Changes to a nanobody against an ASCH domain-containing protein from Coccomyxa

Target sequence: MGQGGLEDEETLQCLSMHQPWASLLVHGIKRVEGRSWPTDHRGRLWIASTAQEPSPATIQEMRDFYSHIHGLERNAPEFPQHYPRGVLLGCVHVANCLSASELQSADGLPEGLARETESDFCFLCERPRRLVVPQQIKGQHKIWPLPATLAKQFAPALKPVPQVGEKPFSWSSYGLAADTEGETKLARRRFPD

Starting nanobody, numbered sequentially along the chain: QVQLVESGGGSVQAGGSLRLSCAASGSISGFDSLGWYRQAPGKQRELVAAIYNDGRTWYADFVKGRFTISRDNAKNTVYLQMNSLKPEDTAVYYCKAIKEIGYNYYDSIDYWGQGTQVTVSS

All structures and outcomes here are model predictions, and none has been checked by experiment.

The first mutant combines E100F and N104K in CDR3. The starting design has no reliable placement on the target, so neither old residue has known partners. The mutant ranks lower and is dropped. It too lacks a dependable pose, leaving no contacts to explain the result.

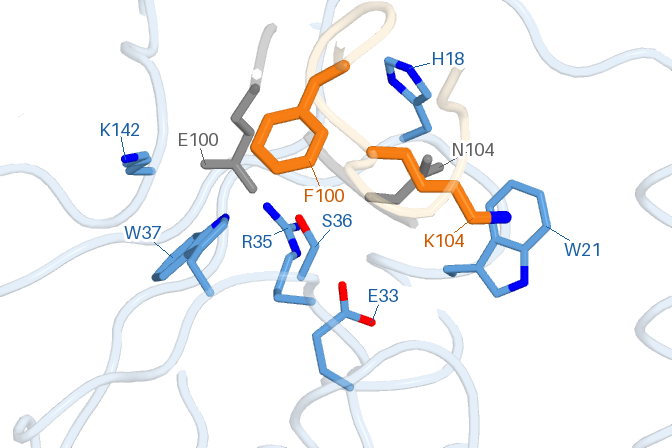
E100F and N104K near target His18, Arg35 and Lys142, with old side chains gray, new ones orange and target residues blue. Each close-up shows one of several predicted models, with close polar atoms joined by dashes; the description keeps to bonds found in a majority of the models.

Y52F removes a hydroxyl in CDR2, where the tyrosine's contacts are likewise unknown. Predicted binding is stronger, and this becomes the parent. A pose emerges with Phe52 against target Trp37, Pro38 and Phe121, a nonpolar patch that probably suits a plain aromatic ring.

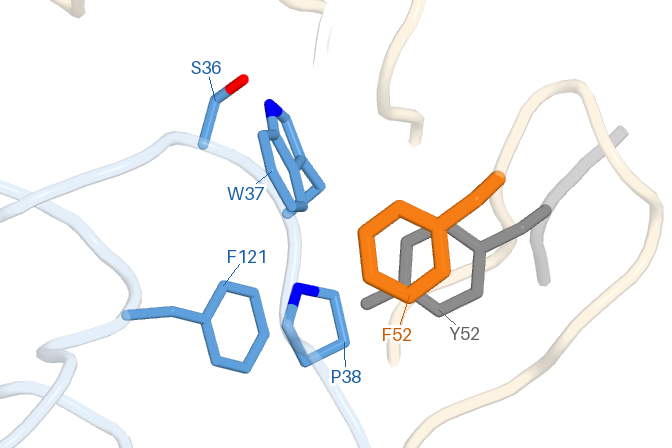
Y52F with target Ser36, Trp37, Pro38 and Phe121.

Y105F alters a CDR3 tyrosine lying against target Gly34, Glu118 and Ser119. The ranking hardly moves, and the parent stays. Phe105 lies against target Ser16 and His141 instead, while binder Asp107 loses its hydrogen bond to target His18.

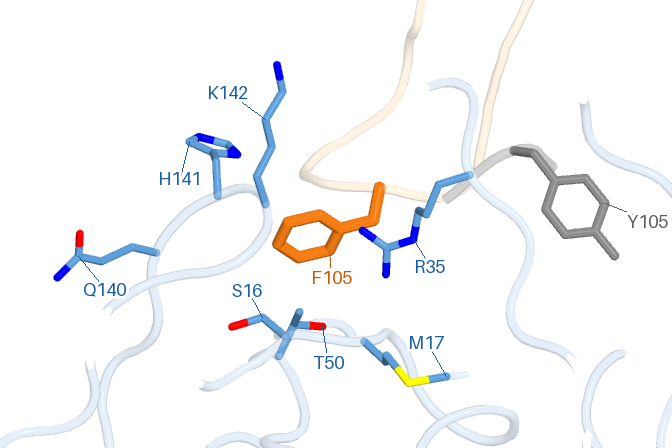
Y105F, overlaid, with target Ser16, Arg35 and His141.

S33F enlarges a CDR1 serine that grazes target Ser36. The mutant ranks far lower and is discarded. It has no trustworthy pose, perhaps because the ring needs more room than this spot offers.

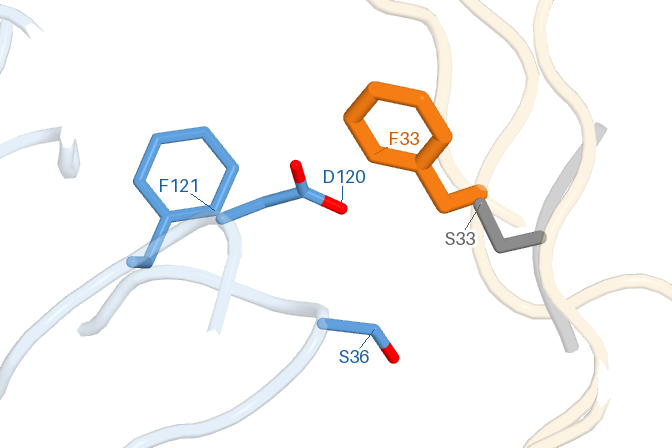
S33F with target Ser36, Asp120 and Phe121.

S33T changes the same serine, together with Y103F in CDR3. Tyr103 contacts target Ser16, Met17, His18, Thr50, Gln140 and His141, and its backbone hydrogen-bonds to target Arg35. Predicted binding is about the same, so neither change is kept. Thr33 bonds to the backbone of target Ser36, but binder Glu100 loses its bond there, a possible even trade. Phe103 rests on target Thr50 and Gly139 through His141.

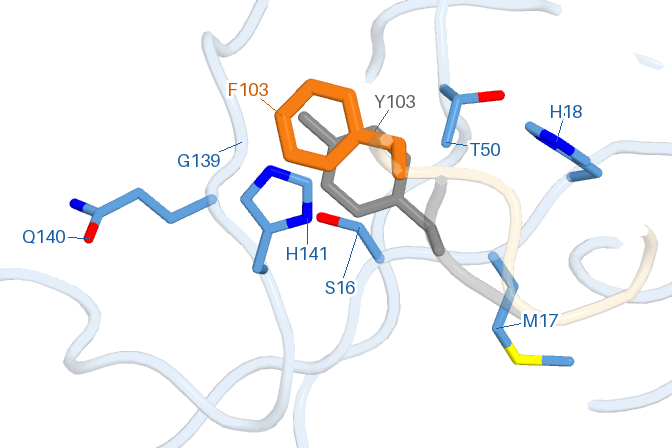
Y103F with target Thr50, Gln140 and His141.

Y105D puts an acid in place of the tyrosine beside target Gly34, Glu118 and Ser119. By the model this mutant is more likely to bind, and it becomes the parent. Asp105 forms a salt bridge with target Arg35, contacts target Trp37 and Lys142, and hydrogen-bonds to that lysine's backbone. Since phenylalanine gave no gain, a negative charge near these basic residues is the likely benefit.

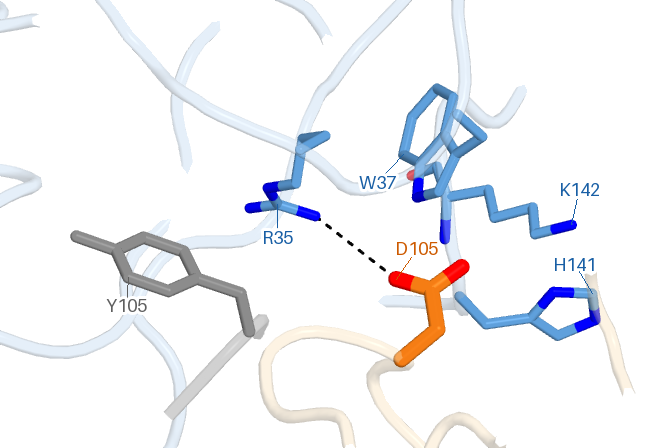
Y105D, overlaid, with target Arg35, Trp37 and Lys142.

F52M and K96H come together. Phe52 covers target Trp37, Pro38 and Phe121, and Lys96 in CDR3 makes a salt bridge with target Asp120. Predicted binding is far weaker, and the pair is rejected. The model no longer settles on a pose. Methionine lacks the flat ring and histidine is shorter than lysine and mostly neutral, so either could be responsible.

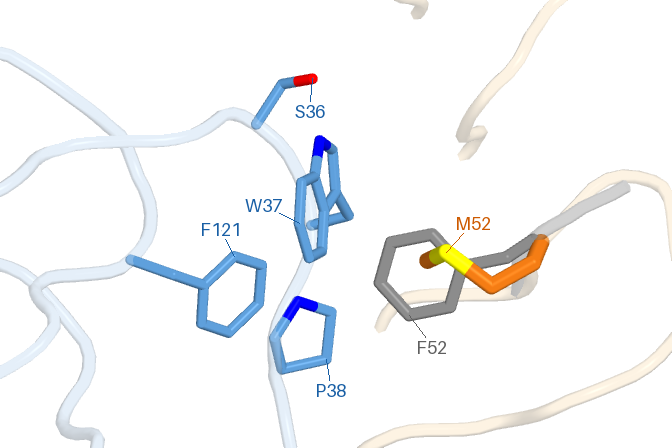
F52M, overlaid, with target Trp37, Pro38 and Phe121.

In CDR3, I98F replaces a residue resting on target Ser36, and Y103L one that now only brushes target Gln140 and His141. The mutant ranks lower and is set aside. The pose shifts, with Phe98 still on target Ser36 and Leu103 reaching target Ser16, Thr50 and Gly139 through His141. Binder Glu100 loses a hydrogen bond to target Ser36, but other contacts appear, so the cause is unclear.

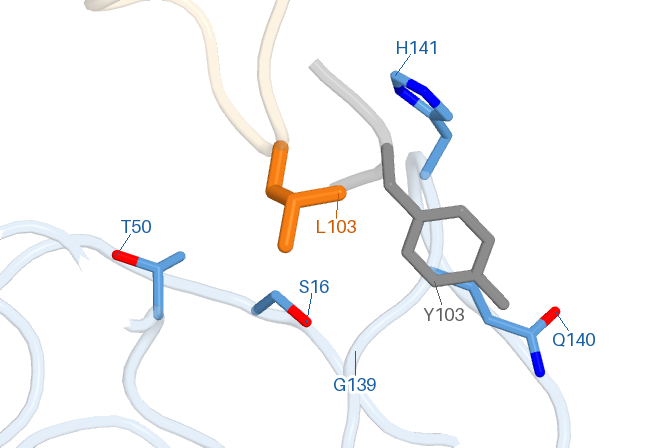
Y103L, overlaid, with target Ser16, Thr50 and His141.

R56Y replaces a CDR2 arginine that hydrogen-bonds to the backbone of target Pro38. The model finds binding less likely, and Arg56 stays. Tyr56 leans on the proline without the bond, and binder Ile98 leaves target Ser36. Packing seems a poor substitute for the arginine's polar contact.

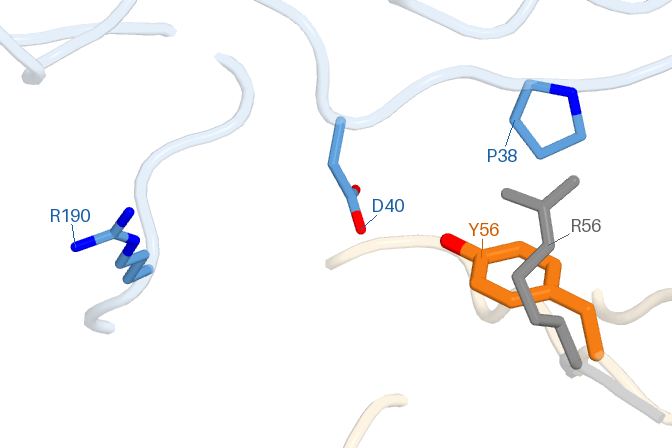
R56Y with target Pro38, Asp40 and Arg190.

T57D changes the neighboring CDR2 residue, which has no lasting target contact. The ranking is essentially unchanged, and the parent stands. Asp57 finds no partner either, which probably explains the indifference.

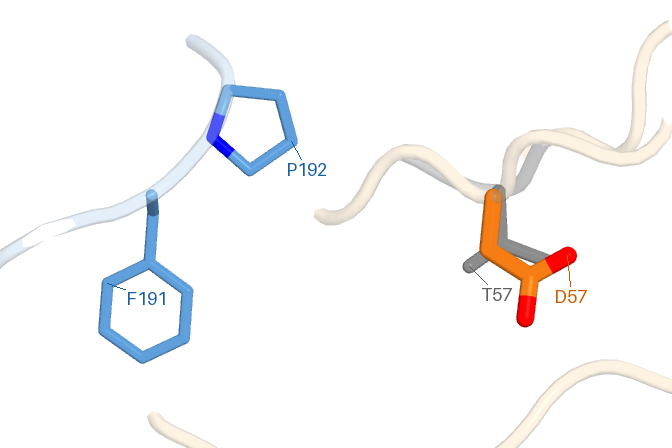
T57D with target Phe191 and Pro192.

Y103D alters the tyrosine brushing target Gln140 and His141. Predicted binding stays level, and the change is not kept. In a shifted pose, the Asp103 backbone hydrogen-bonds to target His141, and binder Glu100 gains a salt bridge to target Lys142. The ring appears dispensable.

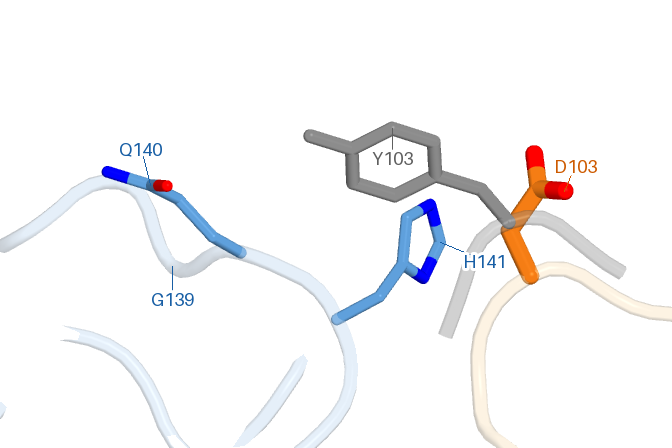
Y103D with target Gly139, Gln140 and His141.

N104D and Y106L are both in CDR3. Asn104 lightly touches target Ser16, His18, Arg35, Thr50 and His141, while Tyr106 lies against target Met17, His18, Trp21 and Arg35. The mutant ranks alongside the parent, which is retained. Asp104 bonds to the backbone of target His18 but sits near the like charge of target Glu33, and Leu106 keeps only target His18 and Trp21. Gains and losses may cancel.

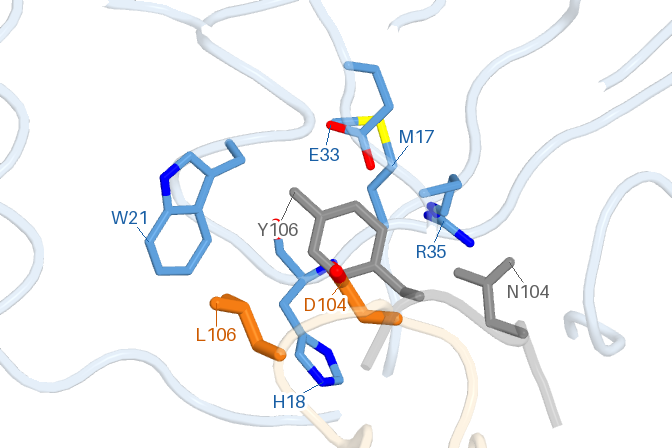
N104D and Y106L, overlaid, with target His18, Trp21 and Glu33.

D54R reverses the charge of a CDR2 residue with no persistent target contact. Predicted binding is much weaker, so Asp54 remains. Arg54 has no steady partner either, and the contacts do not explain the drop.

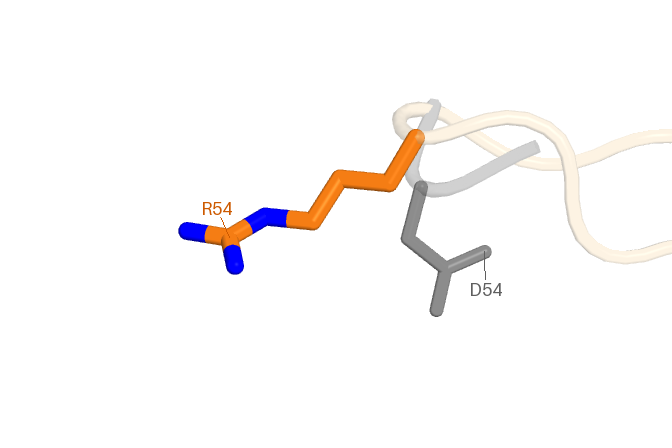
D54R, with no target residue close enough to draw.

R56L again changes the arginine bonded to the backbone of target Pro38. It ranks lower and is dropped. The pose shifts, and Leu56 meets target Arg189 and Phe191. As with tyrosine, losing the hydrogen bond or the positive charge is a plausible cost.

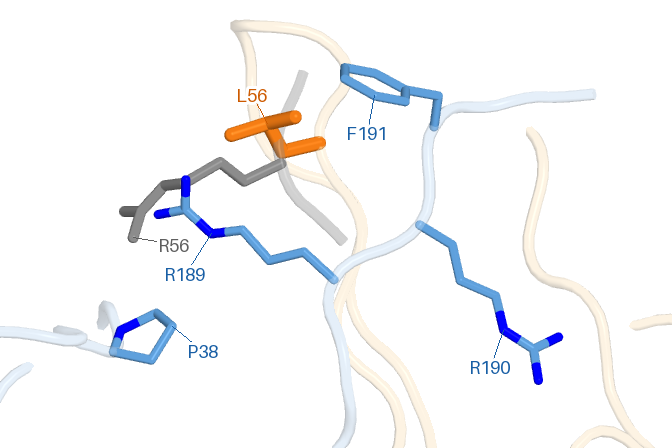
R56L with target Pro38, Arg189 and Phe191.

Y59P alters a CDR2 residue that makes no regular contact with the target. Binding is about as likely by the model, and the parent is kept. Pro59 skims target Lys185. Binder Arg56 gains a salt bridge to target Asp40, perhaps offset by binder Phe52 leaving target Trp37 and binder Trp58 leaving target Ser99.

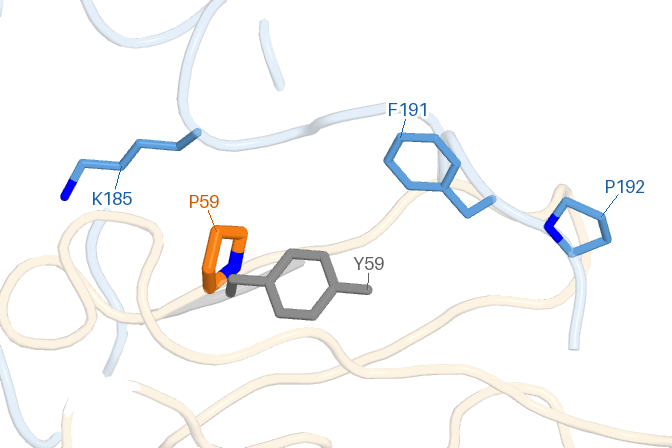
Y59P with target Lys185, Phe191 and Pro192.

Y106Q and S108I are paired in CDR3. Tyr106 lies against target Met17, His18, Trp21 and Arg35, and Ser108 has no steady partner. The mutant ranks higher and becomes the parent. Gln106 keeps those contacts except target Trp21 and hydrogen-bonds to the backbone of target His18, while Ile108 just reaches target Ser36. Binder Glu100 trades its bond to target Ser36 for a salt bridge with target Lys142, and binder Tyr103 bonds to the backbone of target Gly139. These polar links may explain the gain, though neither change can be credited alone.

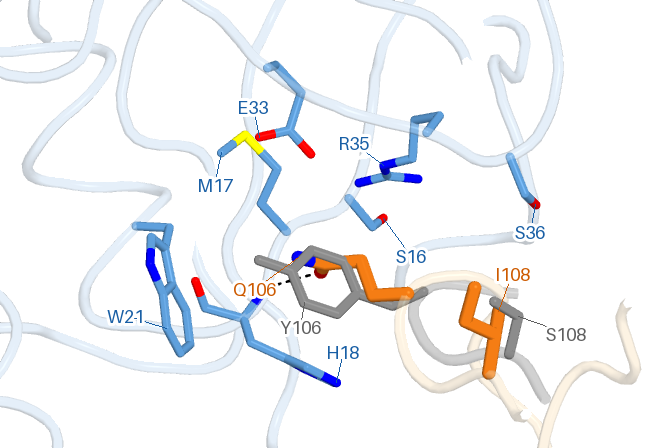
Y106Q and S108I with target Met17, His18, Arg35 and Ser36.

F52Y is combined with Y103G. Phe52 covers target Trp37, Pro38 and Phe121, while Tyr103 rests on target His141 and bonds to it and to target Gly139. The ranking is much the same, and the parent stays. Tyr52 keeps target Trp37 and Pro38 and bonds to the backbone of target Ser36, so the hydroxyl seems tolerable in this setting. Gly103 preserves the bond to target His141, which comes from the binder's backbone and needs no side chain.

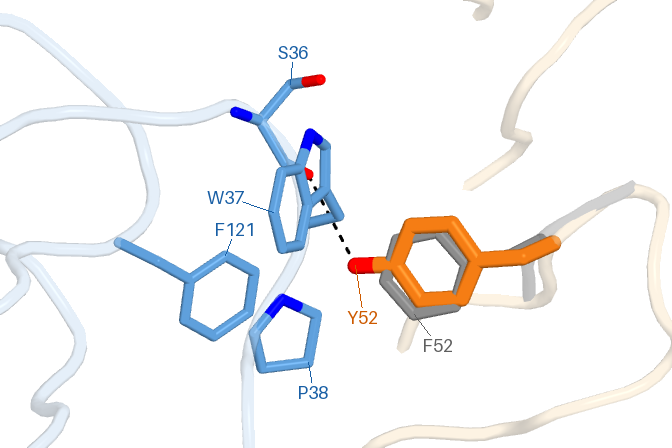
F52Y with target Ser36, Trp37, Pro38 and Phe121.

The best design carries Y52F, Y105D, Y106Q and S108I. It ranks far higher than the start, with moderate confidence in its predicted interface.

Final sequence: QVQLVESGGGSVQAGGSLRLSCAASGSISGFDSLGWYRQAPGKQRELVAAIFNDGRTWYADFVKGRFTISRDNAKNTVYLQMNSLKPEDTAVYYCKAIKEIGYNDQDIIDYWGQGTQVTVSS

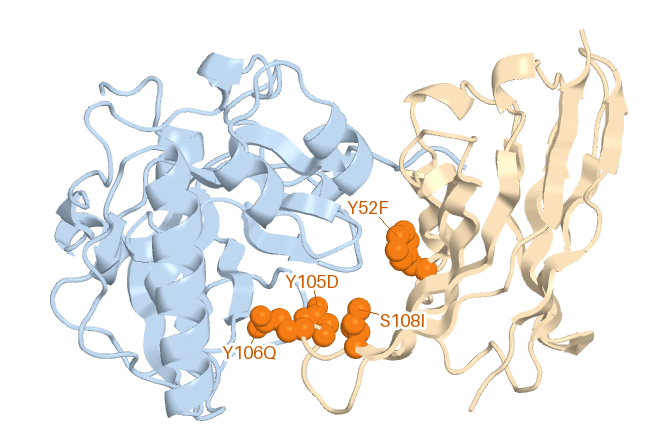
The final complex, with the target pale blue, the binder pale orange and side chains that differ from the start as orange spheres.

The predictions favor a binder that covers target Trp37, Pro38 and Phe121 with aromatic and nonpolar side chains, here Phe52, Trp58 and Leu47. They also favor complementary charges, most clearly binder Asp105 against target Arg35. Binder Glu100 pairs with target Lys142 and binder Lys96 with target Asp120, which also takes a hydrogen bond from binder Tyr37, although these residues are never changed alone. Around target His18, the favored design offers polar partners in Asn104, Gln106 and Asp107. Binder position 103 appears to matter more for its backbone than its side chain.

The predictions argue for keeping binder Arg56 over tyrosine or leucine, and against a bulky ring at binder position 33 or arginine at 54. Replacing binder Phe52 and Lys96 together with methionine and histidine is also strongly disfavored.